User: The target is Endonuclease III from Xanthobacteraceae: MVTKRAQEICAVLVRLAAPDLSPKQLFDAVRQEFPDATRKEIVRAAFLAVITTADADCNKARKLQSFALAERPVAGTEI

The starting antibody Fv, numbered sequentially along each chain, is: VH: EVQLVQSGAEVKKPGSSVKVSCKASGYTFNSYSINWVRQAPGQGLEWMGEIYPLVDQQFYAQKFQGRVTITADKSTSTAYMELSSLRSEDTAVYYCARSDIVSLENRGLDYWGQGTTVTVSS VL: DIQMTQSPSSLSASVGDRVTITCRISENIDKYFAWYQQKPGKAPKLLIYAADKLEDGVPSRFSGSGSGTDFTLTISSLQPEDFATYYCQHSYGDSATFGQGTKLEIK

A model of the two together, with the target as the first chain:
């Protein structure tokens, strides 16, 4: 289900993701626009961004997937 | 025709686990999330969590964190929900339902499975 | 913490009445909001999505309104098949939440 928060952060991720940004740089850029966004919200939005870019821009989709996996909490501490 | 067909009713003992299946047909499985919603007798609807099948990512309600596991098999277009450490309070009808995640618009839960009754009793 | 209150919890009405059910949410959720109908022994049925858009196959006597914090489901002229339980749902943050339900009964 697309949530309001996930849609907002997803739009920013799709706009900002680029080959020359590290995952940390992308995370910091998202937190500048959404200072109160949780890691869980950002990770959900990143996976949503992968889904919405997969057909149109596979390089951006791979970048967003790598970001989402890097920011996902360790198993057992998720949520 | 869009369909979500769930596995049959289950009777379980306290402390055991239950795994409910939800087979989807008639649509592009990867374009929708599968959500799990339960309803105890005489009670309201309670969202448990969802999965994005394309990217194999789950999101759980805090109440069920640690007890619920949601999975999907894209090759059979089937989602599963497993609830562990069952108690009598887990007696409910369990529904699967889909939601569009590609359009970036909240389209709600537009198709629901028929429900699976799980009874937890000693 | 997002709080949501659906009201009333139950309502008695007659065929032909205009019925209004409300949900109030503690934060602005724009139009990330839906309404469902459920009859005994059946799965819920989506009525309204995006706060005010009618799902295909749903009679035009059903309408939704609201944006932000206050949302309303209206049935303009109640029919015998409309006696059911109604649920609101918001989708904000990282989860989805249903209202407590409104049981609509025949008077």
């Amino acid at each position: 289900m697309v949530t309001k928060r996930a849609q907002e952060i997803c739009a920013v991720l799709v706009r900002l993701a680029a080959p020359d940004l590290s995952p940390k740089q992308l995370f910091d850029a998202v937190r500048q626009e959404f200072p109160d966004a949780t890691r869980k919200e950002i990770v959900r939005a990143a996976f949503l961004a992968v889904i919405t870019t997969a057909d149109a821009d596979c390089n951006k989709a791979r970048k967003l997937q790598s970001f989402a996996l890097a920011e996902r909490p360790v198993a057992g501490t998720e949520i | 025709e869009v369909q979500l067909v769930q596995s049959g009713a289950e009777v379980k003992k306290p402390g055991s686990s239950v795994k409910v299946s939800c087979k989807a047909s008639g649509y592009t499985f990867n374009s929708y999330s599968i959500n799990w919603v339960r309803q105890a007798p005489g009670q309201g609807l309670e969202w448990m969590g969802e999965i994005y099948p394309l990217v194999d990512q789950q999101f759980y309600a805090q109440k069920f964190q640690g007890r619920v596991t949601i999975t999907a098999d894209k090759s059979t277009s089937t989602a599963y929900m497993e609830l562990s450490s069952l108690r009598s309070e887990d007696t409910a009808v369990y529904y699967c339902a889909r939601s569009d995640i590609v359009s970036l618009e909240n389209r709600g839960l537009d198709y629901w499975g028929q429900g699976t009754t799980v009874t937890v009793s000693s | 913490d997002i709080q949501m209150t659906q009201s009333p919890s139950s309502l008695s009405a007659s065929v032909g009445d205009r019925v209004t059910i409300t949900c109030r949410i503690s934060e602005n959720i724009d139009k990330y909001f839906a309404w469902y109908q459920q009859k005994p022994g059946k799965a819920p049925k989506l009525l309204i999505y995006a706060a005010d858009k009618l799902e295909d196959g749903v009679p035009s006597r059903f309408s939704g309104s609201g944006s932000g914090t206050d949302f309303t489901l209206t049935i303009s002229s109640l029919q015998p098949e409309d006696f059911a339980t109604y649920y609101c749902q918001h989708s904000y943050g990282d989860s989805a939440t249903f209202g407590q339900g409104t049981k609509l009964e025949i008077k």

Advisor: The structures and binding effects here are model predictions, so experiments might show something different.

User: What does the first step, VH Ser99 to Gly, do?

Advisor: Predicted affinity is much lower. Ser99, in CDR-H3, rests against the target's N-terminal Met1, and the glycine variant has no reliable binding pose. Removing the side chain may loosen both that packing and the loop. The starting design remains the current lead.

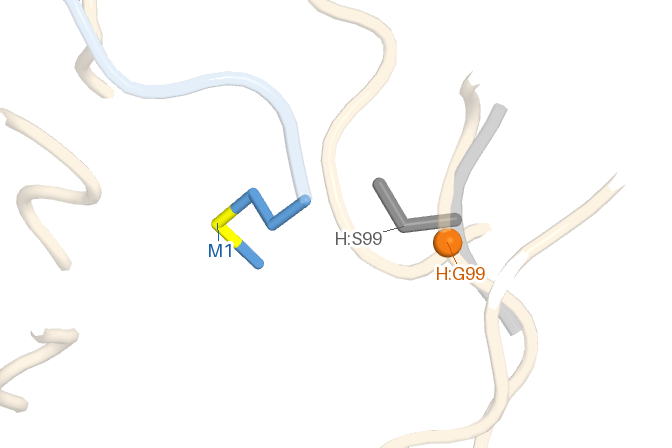
VH Ser99 to Gly is overlaid on the earlier pose near Met1, with the old side chain gray, the new residue orange and target residues blue. Dashes in these pictures mark polar contacts in a single prediction; some don't hold up in repeat predictions, and the text doesn't count them.

User: And VL Ser95 to Ala?

Advisor: This is a predicted gain, and it becomes the current lead. Either residue at this CDR-L3 position only grazes the target's Thr3 and Arg44, so direct contacts don't explain it. Nearby, VL Tyr92 gains backbone hydrogen bonds with the target's Lys4 and Arg5, while VH Ile101 leaves target Val2. The light-chain loop may simply sit better.

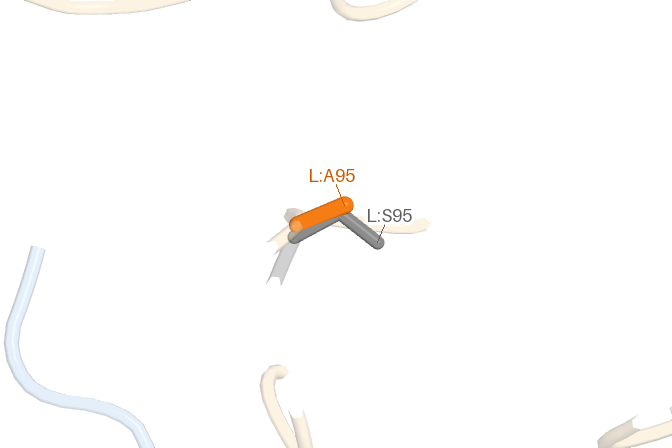
VL Ser95 to Ala is shown with no target residue close enough to draw.

User: What about VH Leu54 to Ile with VH Leu109 to Phe?

Advisor: The pair is computed to be strongly unfavorable and is dropped. Leu54 in CDR-H2 touches the target's Ile51, and Leu109 in CDR-H3 touches its Met1. The variant cannot be placed with confidence. Different branching or a bulkier ring could disturb the fit, but their effects can't be separated.

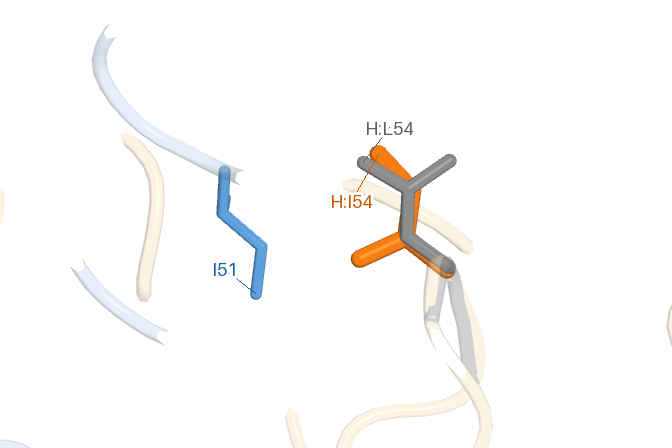
VH Leu54 to Ile is overlaid on the earlier pose beside target Ile51.

User: How does VH Phe59 to Glu fare alongside VH Asn106 to Leu?

Advisor: It brings a large predicted loss, so the current lead stays. Phe59 lies against the target's Arg44, and Asn106 hydrogen-bonds to the backbone of its Val2. Glutamate gives up the aromatic face, and leucine's side chain cannot hydrogen-bond. Either could matter, and no dependable pose emerges.

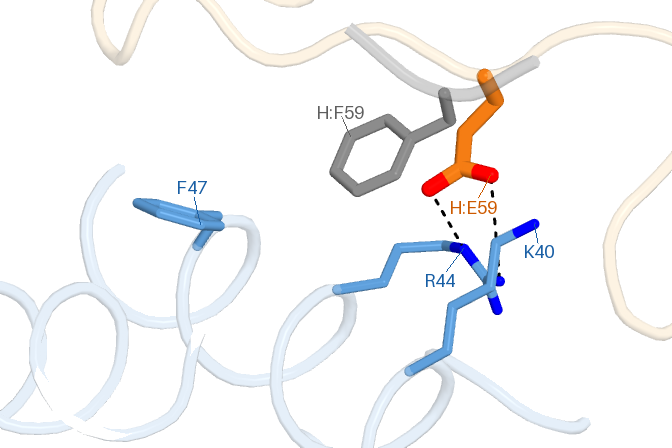
VH Phe59 to Glu is shown with target Lys40, Arg44 and Phe47.

User: Next is VH Asp100 to Met with VH Leu104 to Tyr.

Advisor: Predicted affinity is about the same, and neither is kept. Position 100 only brushes the target's Val2 either way. Leu104 packs against target Leu48 and Thr52, whereas tyrosine merely skims Gln7. Elsewhere, VH Ile101 trades target Met1 for Ile51, and VL Ser91 gains a hydrogen bond to the Val2 backbone, perhaps balancing the lost packing.

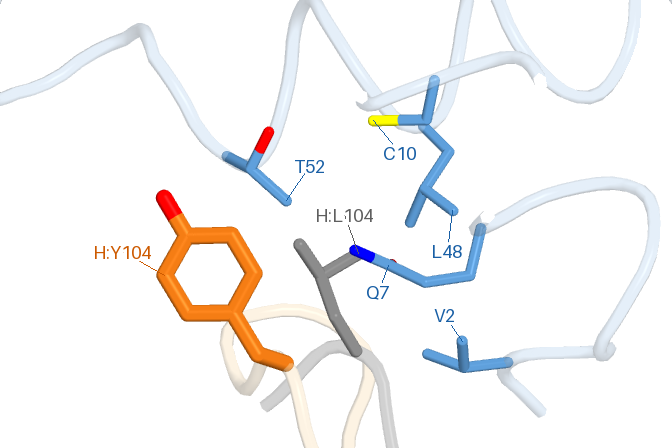
VH Leu104 to Tyr is shown with target Val2, Gln7, Cys10, Leu48 and Thr52.

User: What if VH Leu104 to Tyr comes with VH Asn106 to Tyr?

Advisor: That is computed to be unfavorable, and the current lead stands. Tyr104 again leaves the target's Leu48 and Thr52, and VL Ser91 again gains its bond. Tyr106 touches target Met1 but loses asparagine's hydrogen bond to Val2. Since Tyr104 is tolerated in the previous step, suspicion falls on position 106, though it is not changed alone.

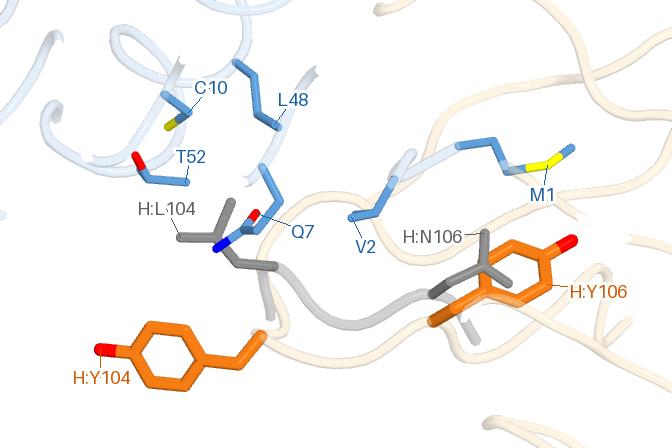
VH Leu104 to Tyr and Asn106 to Tyr appear with target Met1, Val2, Gln7, Leu48 and Thr52.

User: And VH Gln57 to Met?

Advisor: Predicted affinity is far lower, so glutamine stays. In CDR-H2, it lies against the target's Phe47 and Arg72 and hydrogen-bonds to the arginine. Methionine is similar in size but lacks the amide, and yields no credible pose. This suggests that Arg72 needs a polar partner.

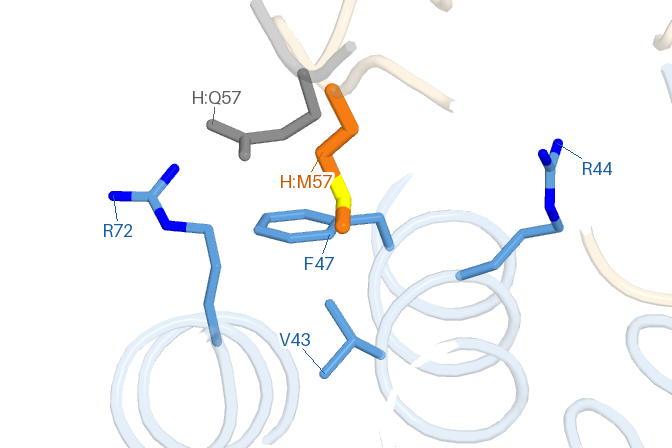
VH Gln57 to Met is overlaid on the earlier pose near target Val43, Arg44, Phe47 and Arg72.

User: What happens with VH Tyr52 to Phe plus VH Leu54 to Arg?

Advisor: Together they give a large predicted gain and become the current lead. Phe52 keeps tyrosine's contact with the target's Ile51 but gives up hydrogen bonds to its Met1 backbone and Arg44. Arg54 also retains Ile51 and adds a salt bridge to target Asp55. Arginine plausibly suits this helix because its stem covers a nonpolar residue while its tip reaches an acid. VL Asp30 also gains a salt bridge to target Lys4, though it nears the like-charged Glu8. Neither substitution can take sole credit.

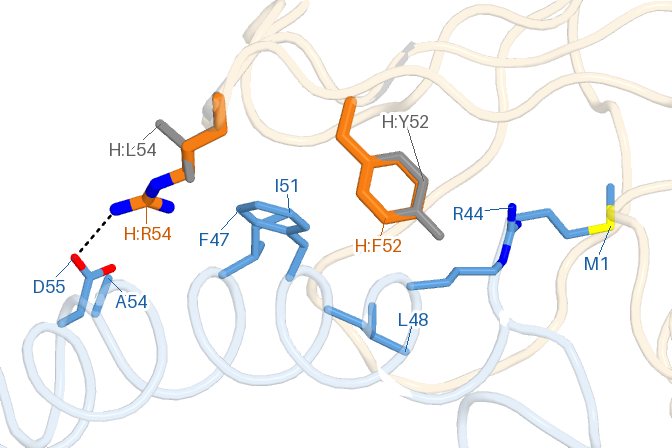
VH Tyr52 to Phe and Leu54 to Arg appear with target Met1, Arg44, Phe47, Leu48, Ile51 and Asp55.

User: How about VH Ser33 to Tyr and VH Leu109 to Tyr?

Advisor: The result is a large predicted loss, and both are discarded. Ser33 in CDR-H1 hydrogen-bonds to the backbone of the target's Met1, which Leu109 also touches. No convincing pose remains. The new rings may crowd Met1, consistent with the earlier pair containing Phe109.

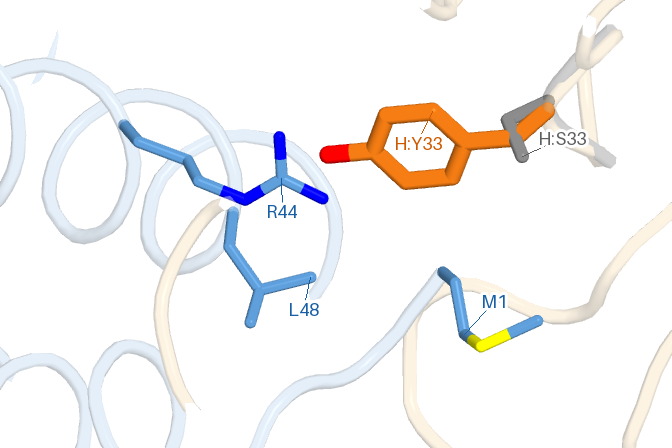
VH Ser33 to Tyr is overlaid on the earlier pose near target Met1, Arg44 and Leu48.

User: What does VL Tyr32 to Pro do?

Advisor: It is computed to be highly unfavorable and is not kept. The CDR-L1 tyrosine covers the target's Val2, Thr3 and Lys4, while proline makes no lasting contact. VH Ile101 and Asn106 also lose their hold on the N-terminus, although VH Phe52 gains helix contacts. The ring probably helps seat that terminal segment, and proline may also distort the loop.

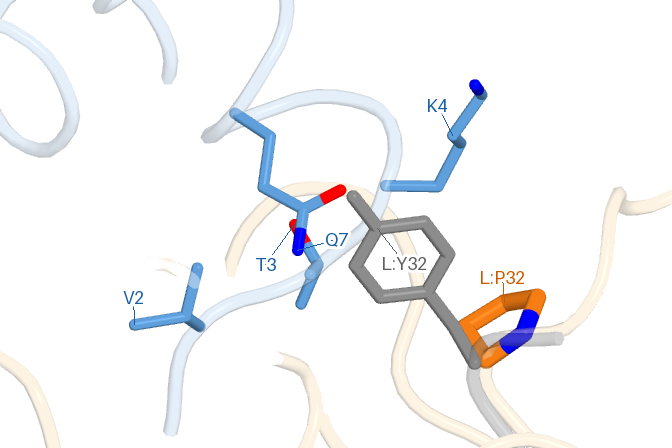
VL Tyr32 to Pro is shown with target Val2, Thr3, Lys4 and Gln7.

User: And VH Arg54 to Gly?

Advisor: Predicted affinity is lower, so arginine stays. Glycine loses both the packing against the target's Ile51 and the salt bridge to its Asp55, and a new touch between VL Tyr32 and target Gln7 apparently doesn't compensate. The side chain seems useful, though this doesn't separate charge from packing.

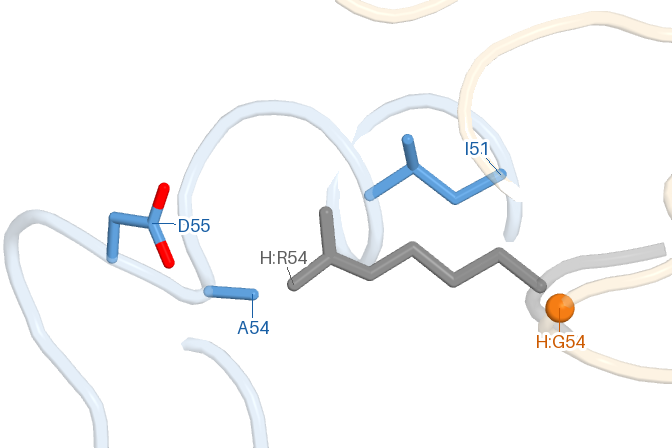
VH Arg54 to Gly is shown with target Ile51, Ala54 and Asp55.

User: What about VH Ile101 to Leu with VL Tyr92 to Arg?

Advisor: Predicted affinity hardly moves, leaving the current lead in place. Leu101 keeps the target's Met1 and adds Leu48, and VH Phe52 gains helix contacts. Arg92 preserves the backbone bonds to target Lys4 and Arg5 and forms salt bridges with Asp36 and Glu41. However, it loses Lys4 packing and a bond to Thr3, and puts positive charge beside Arg5. These effects may cancel.

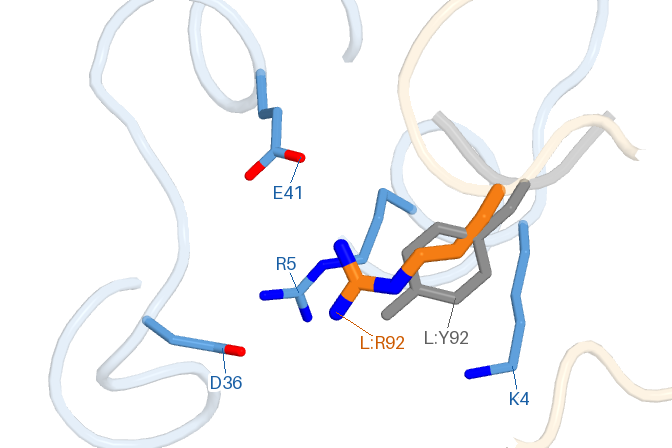
VL Tyr92 to Arg is shown with target Lys4, Arg5, Asp36 and Glu41.

User: And VH Ile101 to Leu with VH Val102 to Lys?

Advisor: This pair is computed to be favorable and becomes the current lead. Leu101 extends from the target's Met1 to its Leu48 and Ile51. Val102 only grazes the helix, whereas lysine reaches target Asp55 for a salt bridge. VH Phe52 adds target Phe47 and Leu48, while VL Tyr92 loses its bond to Thr3. Since Leu101 brings no net gain in the previous pairing, lysine may be the difference, but it is not tested alone.

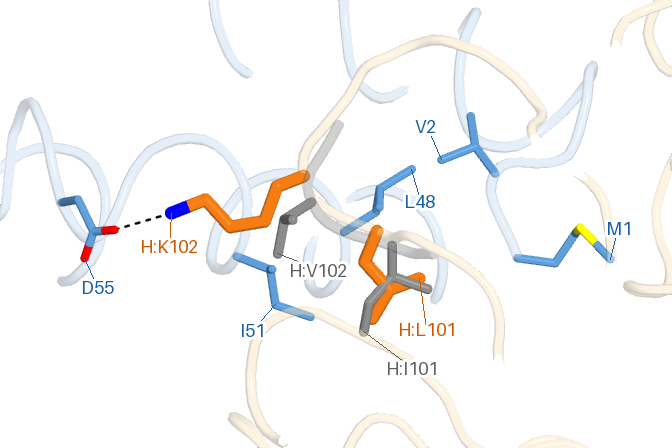
VH Ile101 to Leu and Val102 to Lys appear with target Met1, Val2, Leu48, Ile51 and Asp55.

User: How does VH Gln57 to Glu do with VH Asp100 to Glu?

Advisor: The prediction is essentially unchanged, and neither is adopted. Glu57 keeps the packing against the target's Phe47 and Arg72, turning the hydrogen bond into a salt bridge. Position 100 still only brushes target Val2, and VH Leu104 adds target Gln7, Cys10 and Leu48. The contacts don't explain why these additions bring no benefit.

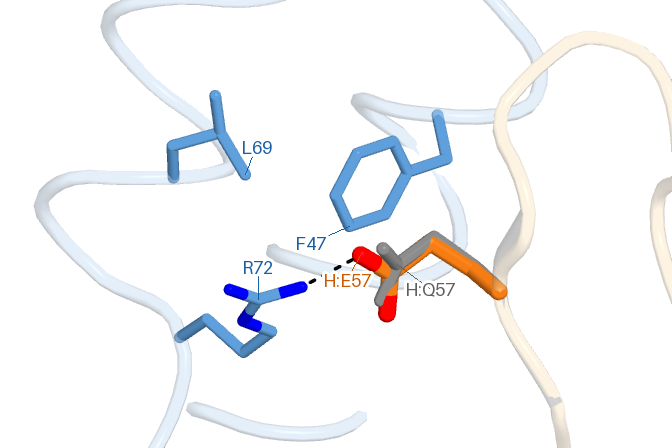
VH Gln57 to Glu is shown with target Phe47, Leu69 and Arg72.

User: And VH Gln57 to Glu with VL Gly93 to Asn?

Advisor: There is no clear predicted gain or loss, so the current lead holds. Glu57 again pairs with the target's Arg72. Unlike the barely engaged glycine, Asn93 touches target Arg5 and hydrogen-bonds to Glu41. Such polar contacts may only repay the cost of displacing water.

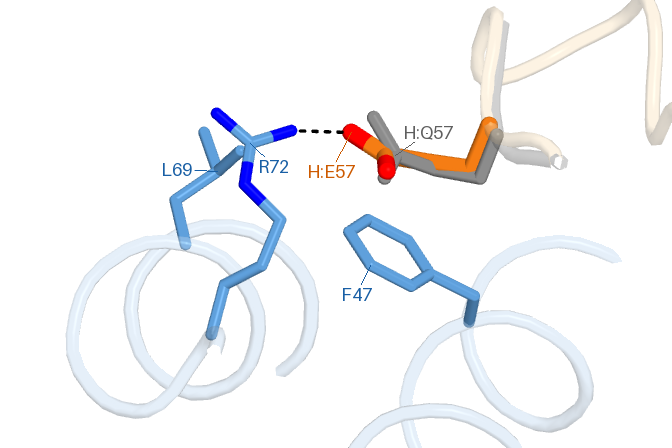
VH Gln57 to Glu appears beside target Phe47, Leu69 and Arg72.

User: Which design is best overall?

Advisor: It carries VL Ser95 to Ala and VH Tyr52 to Phe, Leu54 to Arg, Ile101 to Leu and Val102 to Lys. Its modelled interface is confident, and its predicted affinity is much higher than at the start.

Its sequence is: VH: EVQLVQSGAEVKKPGSSVKVSCKASGYTFNSYSINWVRQAPGQGLEWMGEIFPRVDQQFYAQKFQGRVTITADKSTSTAYMELSSLRSEDTAVYYCARSDLKSLENRGLDYWGQGTTVTVSS VL: DIQMTQSPSSLSASVGDRVTITCRISENIDKYFAWYQQKPGKAPKLLIYAADKLEDGVPSRFSGSGSGTDFTLTISSLQPEDFATYYCQHSYGDAATFGQGTKLEIK

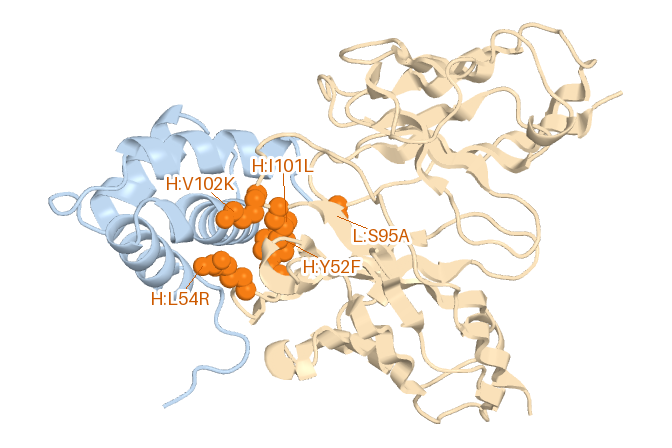
The whole complex shows the target in pale blue, the binder in pale orange and the substituted side chains as orange spheres.

User: What does this target want from a binder?

Advisor: The predictions favor a close fit around its N-terminus. Target Met1 is held by VH Ser33, Glu50, Ser99 and Leu109, while VH Asn106 bonds to the Val2 backbone. VL Tyr32 supplies an aromatic surface, and VL Ser91 and Tyr92 make backbone bonds, with alanine preferred at VL 95.

On the target's helix, they favor nonpolar side chains at VH 52, 55 and 101 against Phe47, Leu48 and Ile51, and long basic ones at VH 54 and 102. In the final model, Lys102 holds the salt bridge to target Asp55, while Arg54 rests on Ile51. Target Arg44 meets VH Glu50 and Phe59, and target Arg72 appears to need a polar partner, glutamine or glutamate, at VH 57.

They disfavor glycine at VH 54 or 99, methionine at VH 57 and proline at VL 32. From paired substitutions only, they also caution against rings at VH 33 or 109 and replacing VH Phe59 or Asn106. Extra salt bridges do not by themselves assure a predicted gain.